User: How can an antibody grip a surface where acidic and basic side chains lie close to exposed leucines and a tyrosine? The target is a bacterial DUF3850 domain-containing protein, and the binder is an antibody Fv.

Target: MNHELKIWPQYFARVKDGTKTFEIRNNDRGFQMGDTVLLKEYVPTQVGEPGHYTGEYLARKVGYVYRAEGNSVVFSLMPLDWRVNE

Starting design: VH: QVQLVQSGAEVKKPGASVKVSCKASGYNFDYYDISWVRQAPGQGIEWMGWIFPLFDLKNYAQKVQGRVTMTTDRSTSTAYMDLRSLRSDDTAVYYCARSGDNTNTMLTSSYNMAVWGQGTTVTVSS VL: DVVMTQSPLSLPVTLGQPASISCRSSQSLVLTDGDTSLNWFQQRPGQSPRRLIYKVSNRDSGVPDRFSGSGSGTDFTLKISRVEAEDVGFYYCMQSKGGTNTFGGGTKVEIK

Structure prediction before any mutation:
Amino acid sequence: MNHELKIWPQYFARVKDGTKTFEIRNNDRGFQMGDTVLLKEYVPTQVGEPGHYTGEYLARKVGYVYRAEGNSVVFSLMPLDWRVNE
Amino acid sequence: QVQLVQSGAEVKKPGASVKVSCKASGYNFDYYDISWVRQAPGQGIEWMGWIFPLFDLKNYAQKVQGRVTMTTDRSTSTAYMDLRSLRSDDTAVYYCARSGDNTNTMLTSSYNMAVWGQGTTVTVSS
Amino acid sequence: DVVMTQSPLSLPVTLGQPASISCRSSQSLVLTDGDTSLNWFQQRPGQSPRRLIYKVSNRDSGVPDRFSGSGSGTDFTLKISRVEAEDVGFYYCMQSKGGTNTFGGGTKVEIK
């Protein structure tokens, strides 16, 4: 399944350089291993400035999924060519 | 060897539509943007838009917004650009190019690879 | 929309002499991670464009080292240290920030 997600610029940068290898989200979408995520860089609303997408994005595959308390999930971000059974 | 091969030349009348194809080979088609640009005779290069096949994600240049539709057929690794309501100033060579890398460690759509199709001449005349 | 302005429009150069092409953007091309999304293309007569430089100063594979890019923010320069006959053609800068691509108007390089 394909998911489109907002991500703030400081976290986008860390996913881009490979140092942030996971996401923490509310599991309203039912994230599963092998799903695809499109991380769309989004500047949040500020005083006098509405939020907006920058137009930058990254695509990743959902790897390991850990179910946390409070309907939260943590999942690893894998490259698109990652094979689920490996 | 990454390759983009475009469809042949077209001659159209004002008000018609044209659909240019761009068949990709030598890489995973789903994972890369395809940009479309055009170049009118004796003029510079104008970007028209891009499509990301995996998500069917698109962005069109404002100048052609409303007249252009970009699509892909992932089963044949082929991108299409359909330009409607043609005018004489749409006469140009149309190019497809692989313009971005949206995988984990590559740059975003801002990273332009140097792979271009051979061009498709579209002539719009009465 | 980002506007890209190149100068000069025409650049006649003596063989073996340097050439310099300027490109200016209407907005900063710096991304949030510090990278700058400015590219340079060459189009020889009758050919498709070819990328020379990406991210301001990085030469593509097979591009001769007489080509160099520099600049920051909104002002960029492509230099050819010693022009050769094969360098004749058009040169374009292109920005790719924010999900759009915008080309400059082009600079014609010719041997005088």

Expert: It must cover nonpolar surface while giving nearby charges either partners or access to water. All structures and binding effects here are computed, with none measured by experiment. Numbering is sequential along each chain and follows no antibody scheme.

At the start, heavy CDR2 lies across the target's strands around Leu38 and Tyr57, while light Asp33 and Asp35 form salt bridges with Lys16 on a target helix.

User: What does heavy Met106→Ser do?

Expert: Predicted binding is essentially unchanged. This CDR3 methionine only grazes target Leu58, and serine finds no lasting partner, so little seems to be at stake, although heavy Thr108 stops resting against target Glu56. The starting design remains the running best.

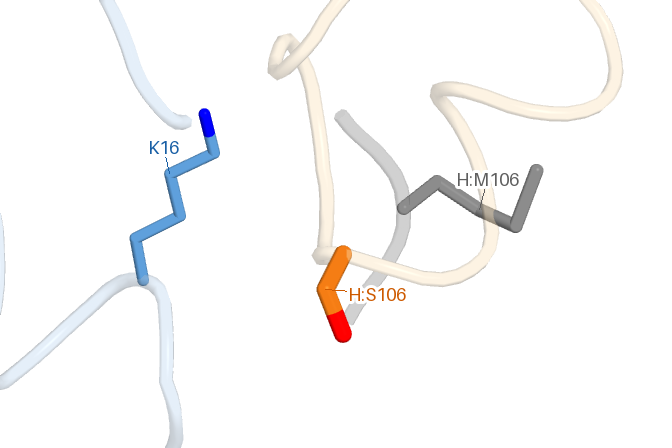
Heavy Met106→Ser near target Lys16, with the old side chain gray, the new one orange and target residues blue. Only one of the repeated predictions is pictured each time, with dashes for its possible hydrogen bonds; the description keeps to bonds found in a majority of the models.

User: And heavy Thr105→Leu + light Thr32→Ile?

Expert: The pair is predicted to stabilize the complex and becomes the running best. In light CDR1, isoleucine gives up threonine's hydrogen bond to target Glu41 but stays against Pro9, whose ring suits a nonpolar neighbor. Heavy Leu105 brushes target Lys16 and Arg60 as threonine does, and now Leu58 too. Heavy Ser109 gains a hydrogen bond to target Glu56, while heavy Thr108 loses its packing there. Neither substitution can be credited alone.

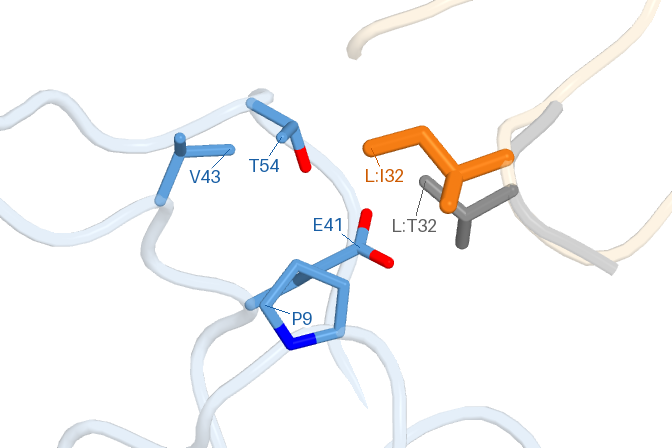
Light Thr32→Ile with target Pro9, Glu41, Val43 and Thr54.

User: What about heavy Thr103→Asp + Met106→Ser + Leu107→Arg?

Expert: This design is computed to be strongly unfavorable and is dropped. In the running best, heavy Thr103 skims target Leu80, heavy Met106 now lies against target Ala59 and Leu80, and heavy Leu107 covers target Lys16, Tyr57 and Leu58. Making all three more polar may cost that nonpolar contact, but the variant cannot be placed reliably, so its contacts are unknown.

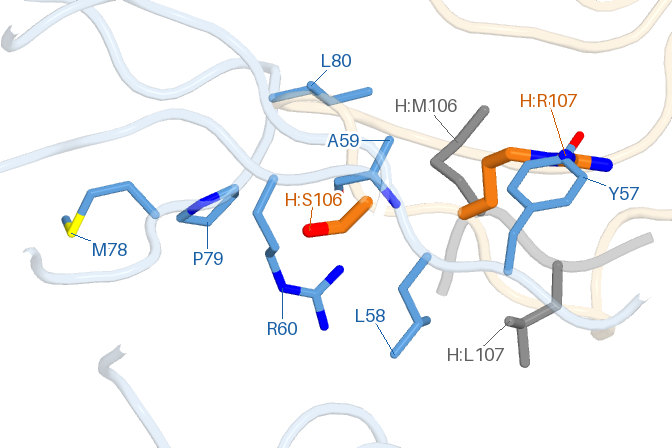
Heavy Leu107→Arg + Met106→Ser, overlaid on the earlier pose, near target Tyr57, Leu58, Ala59 and Leu80.

User: How does heavy Leu54→Ile + light Asp35→Glu fare?

Expert: It is predicted to impair binding severely, so the running best stands. Heavy residue 54 keeps its backbone hydrogen bond to target Asn2, but isoleucine, branching closer to the backbone, no longer meets Thr36. Light Glu35 retains the salt bridge to target Lys16, while heavy Ser109 loses its bond to target Glu56. These modest changes do not fully explain so large a penalty.

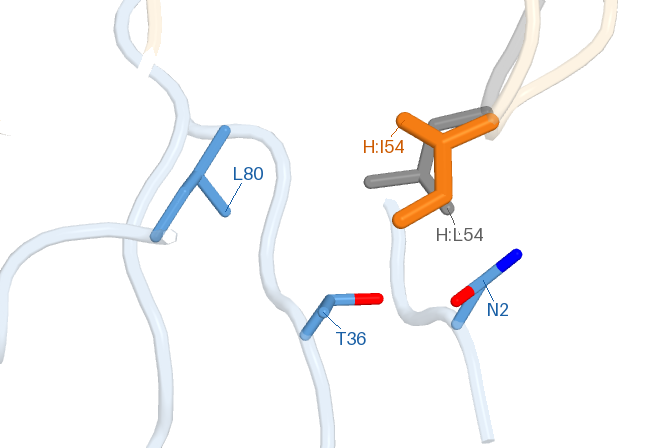
Heavy Leu54→Ile with target Asn2, Thr36 and Leu80.

User: What happens with heavy Tyr31→Phe + light Asp33→Glu?

Expert: Together they are predicted to destabilize the complex greatly, and neither is kept. In heavy CDR1, phenylalanine touches target Leu80 and Asp81 but lacks the hydroxyl that bonds to the Leu80 backbone. The longer light Glu33 stays against target Ala13 and Lys16 and reaches Phe12, yet loses the Lys16 salt bridge and brings its negative charge near Glu41. Heavy Ser109 also releases target Glu56. Both lost polar partners and repulsion could contribute.

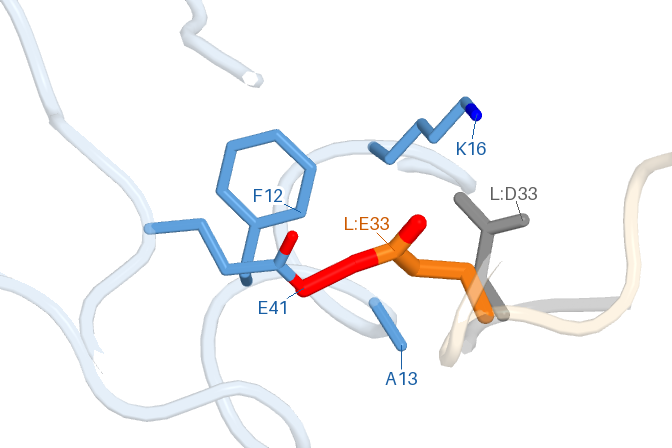
Light Asp33→Glu with target Phe12, Ala13, Lys16 and Glu41.

User: And light Gly99→Val alone?

Expert: Valine is computed to be highly unfavorable, so glycine stays. This light CDR3 position goes from faint contact with target Gly55 and Glu56 to pressing on Gly55. The heavy chain shifts too: its Leu105 gains target Arg60 and Pro79, its Met106 gains target Asp17, and its Leu54 leaves target Thr36. The loop may need glycine's small size or backbone freedom more than these added contacts.

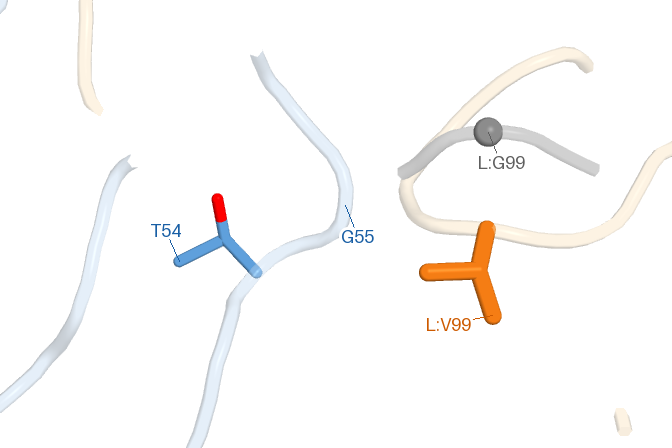
Light Gly99→Val beside target Thr54 and Gly55.

User: What of heavy Asn104→Thr + Ser109→Leu?

Expert: The design is predicted to impair binding sharply and is set aside. Threonine preserves the backbone hydrogen bond to target Arg60 but loses contact with Pro79, and leucine cannot replace serine's hydrogen bond to target Glu56. Light Leu31 also leaves Glu56, and light Asp35 loses its salt bridge to target Lys16. New contacts, from heavy Asn102 to target Tyr57 and light Ile32 to target Ala13, apparently fail to compensate.

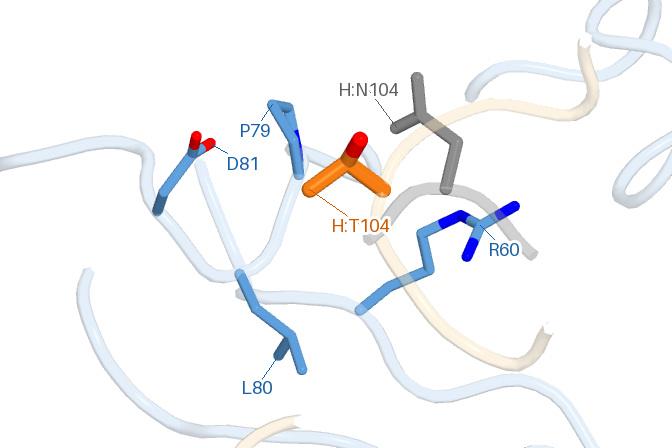
Heavy Asn104→Thr with target Arg60, Pro79, Leu80 and Asp81.

User: How about light Lys97→Asn?

Expert: It is predicted to destabilize the complex, and lysine is retained. Either residue makes only glancing contact with target Glu56. Elsewhere, heavy Leu105 gains target Pro79, while heavy Ser109 loses its bond to Glu56, so the cost may be indirect.

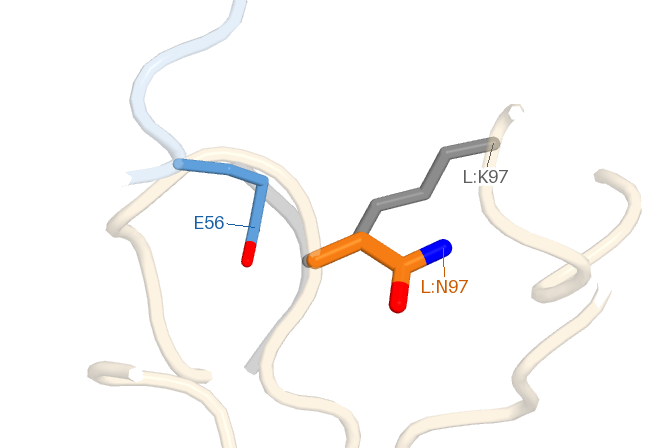
Light Lys97→Asn near target Glu56.

User: What comes of heavy Tyr31→Leu + heavy Ser109→Tyr + light Ile32→Thr?

Expert: The combination is computed to be very unfavorable and is discarded. Heavy Leu31 still touches target Leu80 but cannot bond to its backbone. Heavy Tyr109 exchanges the bond to target Glu56 for hydrogen bonding and packing with Lys16, and light Thr32 trades target Pro9 for a bond to Glu41. Both designs lacking the heavy Tyr31 hydroxyl fare poorly, which suggests it matters, though neither isolates it.

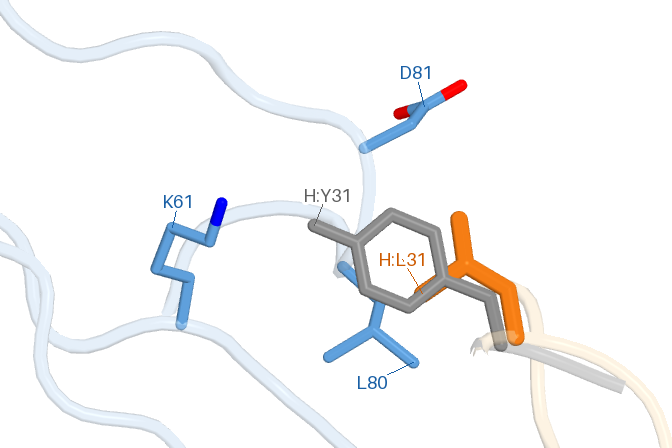
Heavy Tyr31→Leu with target Lys61, Leu80 and Asp81.

User: And light Ile32→Val + Lys97→Arg?

Expert: These substitutions are predicted to impair binding, leaving the running best in place. Valine still meets target Pro9, and arginine, like lysine, hardly reaches target Glu56. The contacts offer no explanation.

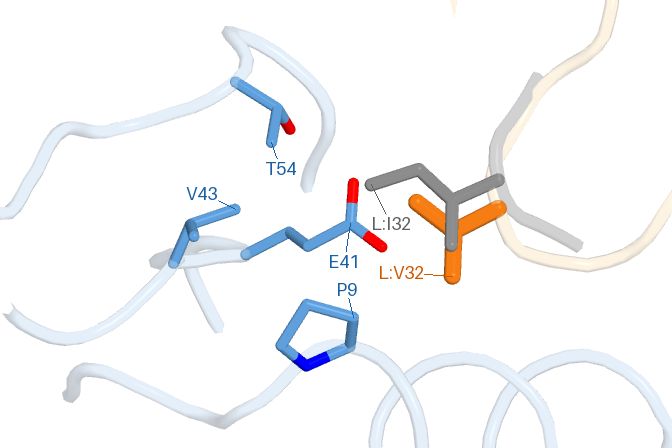
Light Ile32→Val with target Pro9, Glu41, Val43 and Thr54.

User: What does heavy Leu57→Tyr + Asn104→Arg + Leu107→Arg do?

Expert: It is predicted to improve binding, and all three substitutions enter the running best. In CDR2, heavy Tyr57 keeps leucine's contact with the target's own Tyr57 and extends to target Leu38 and Lys40. Heavy Arg104 loses the backbone bond to target Arg60 and the packing against Pro79, merely brushing Arg60. Heavy Arg107 only skims target Leu58, in place of leucine's broader contact. The ring's wider coverage of the strands is a plausible source of the gain, but it is not tested alone.

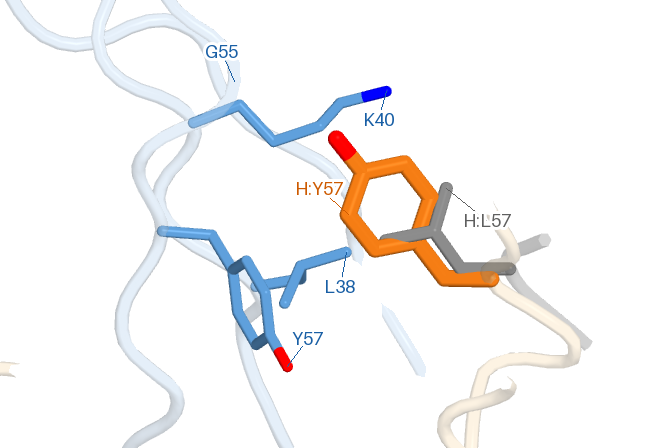
Heavy Leu57→Tyr with target Leu38, Lys40, Gly55 and Tyr57.

User: What about heavy Met106→Ser in this background?

Expert: Here it is computed to be favorable and is carried forward. Methionine only grazes target Lys16 and Asp17, whereas serine settles against Lys16, and neighboring heavy Leu105 gains target Gly18. A smaller residue may let the altered loop sit closer. The same substitution is neutral in the starting design, so its value appears to depend on its surroundings.

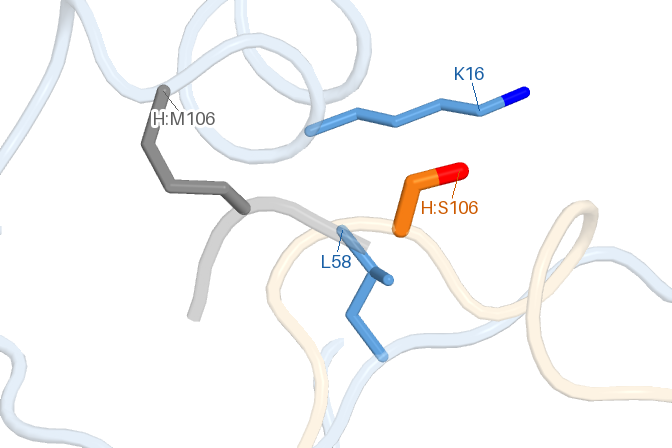
Heavy Met106→Ser, with the old binder overlaid on the new pose, near target Lys16 and Leu58.

User: How does light Leu31→Lys + Ile32→Arg compare?

Expert: The complex is predicted to be about as stable, so the running best is unchanged. Lysine keeps the packing against target Glu56 and adds a salt bridge to it, but also approaches the positive target Lys16. Arginine retains target Pro9 and reaches Val43. Repulsion and the cost of stripping water from new charges may cancel the gains.

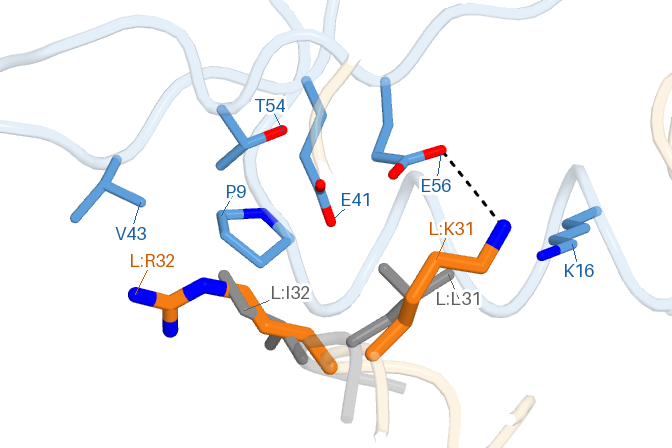
Light Leu31→Lys + Ile32→Arg with target Pro9, Lys16, Val43 and Glu56.

User: And heavy Phe55→Arg?

Expert: Arginine is predicted to destabilize the complex drastically and is rejected. Phenylalanine spans target Asn2, Glu4, Thr36, Val37 and Leu38, whereas the variant has no dependable binding arrangement. A flexible, charged side chain probably cannot replace a flat nonpolar ring on these strands, even with Glu4 nearby.

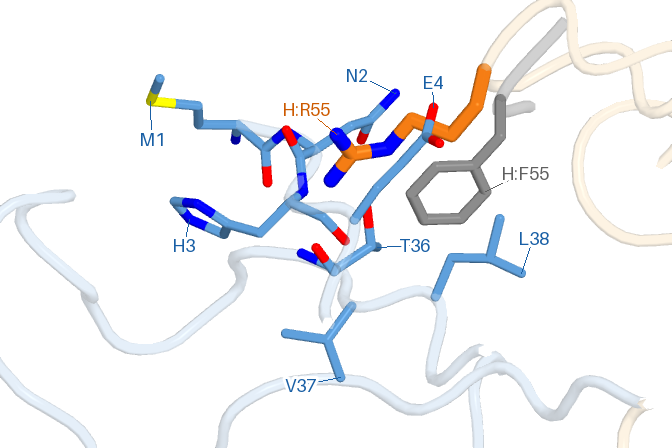
Heavy Phe55→Arg, overlaid on the earlier pose, with target Asn2, Glu4, Thr36, Val37 and Leu38.

User: What happens with heavy Arg104→Asn?

Expert: The reversion is computed to be roughly neutral, and arginine stays. Both residues touch target Arg60 only lightly, while heavy Leu105 swaps target Gly18 for Arg60 and Pro79. Arginine therefore seems dispensable in this background.

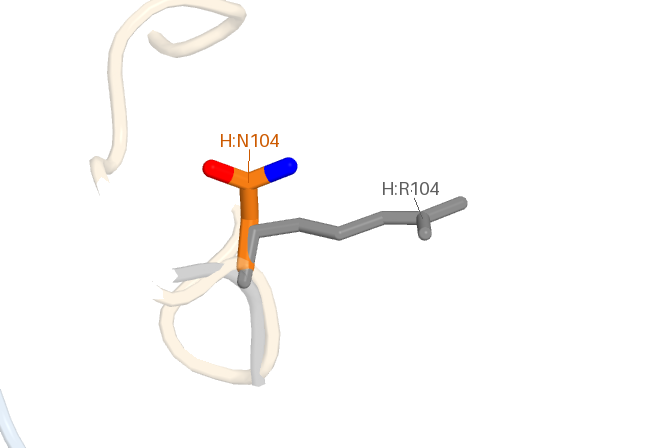
Heavy Arg104→Asn, with no target residue close enough to be drawn.

User: Which design is best overall?

Expert: It carries heavy Leu57→Tyr + Asn104→Arg + Thr105→Leu + Met106→Ser + Leu107→Arg, along with light Thr32→Ile. Together these are predicted to improve binding greatly over the start. In its confidently modelled interface, heavy Arg107 now lies against target Tyr57 and Leu58 and hydrogen bonds to that tyrosine, while the backbone of heavy Leu105 bonds to target Arg60.

Final design: VH: QVQLVQSGAEVKKPGASVKVSCKASGYNFDYYDISWVRQAPGQGIEWMGWIFPLFDYKNYAQKVQGRVTMTTDRSTSTAYMDLRSLRSDDTAVYYCARSGDNTRLSRTSSYNMAVWGQGTTVTVSS VL: DVVMTQSPLSLPVTLGQPASISCRSSQSLVLIDGDTSLNWFQQRPGQSPRRLIYKVSNRDSGVPDRFSGSGSGTDFTLKISRVEAEDVGFYYCMQSKGGTNTFGGGTKVEIK

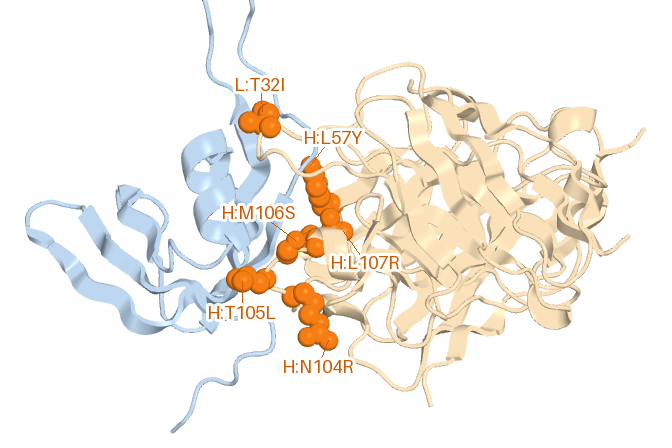
The whole final complex, with the target pale blue, the binder pale orange and side chains that differ from the start as orange spheres.

User: So what does this target want from a binder?

Expert: The predictions favor aromatic coverage of its strands: heavy Phe55 over the patch around target Thr36 and Leu38, and heavy Trp50, Phe52 and Tyr57 around target Tyr57. They also favor keeping polar anchors, with heavy Tyr31 bonding to the target Leu80 backbone, heavy Asp33 to target Tyr57, and light Asp33 and Asp35 pairing with target Lys16. Light Ile32 suits target Pro9, and a small serine suits heavy position 106 once its loop is remodelled.

The clearest things to avoid are arginine at heavy 55, valine in place of light Gly99 and asparagine in place of light Lys97. Less certainly, because the substitutions come in groups, the predictions disfavor lengthening the light aspartates, removing the heavy Tyr31 hydroxyl or enlarging heavy Ser109.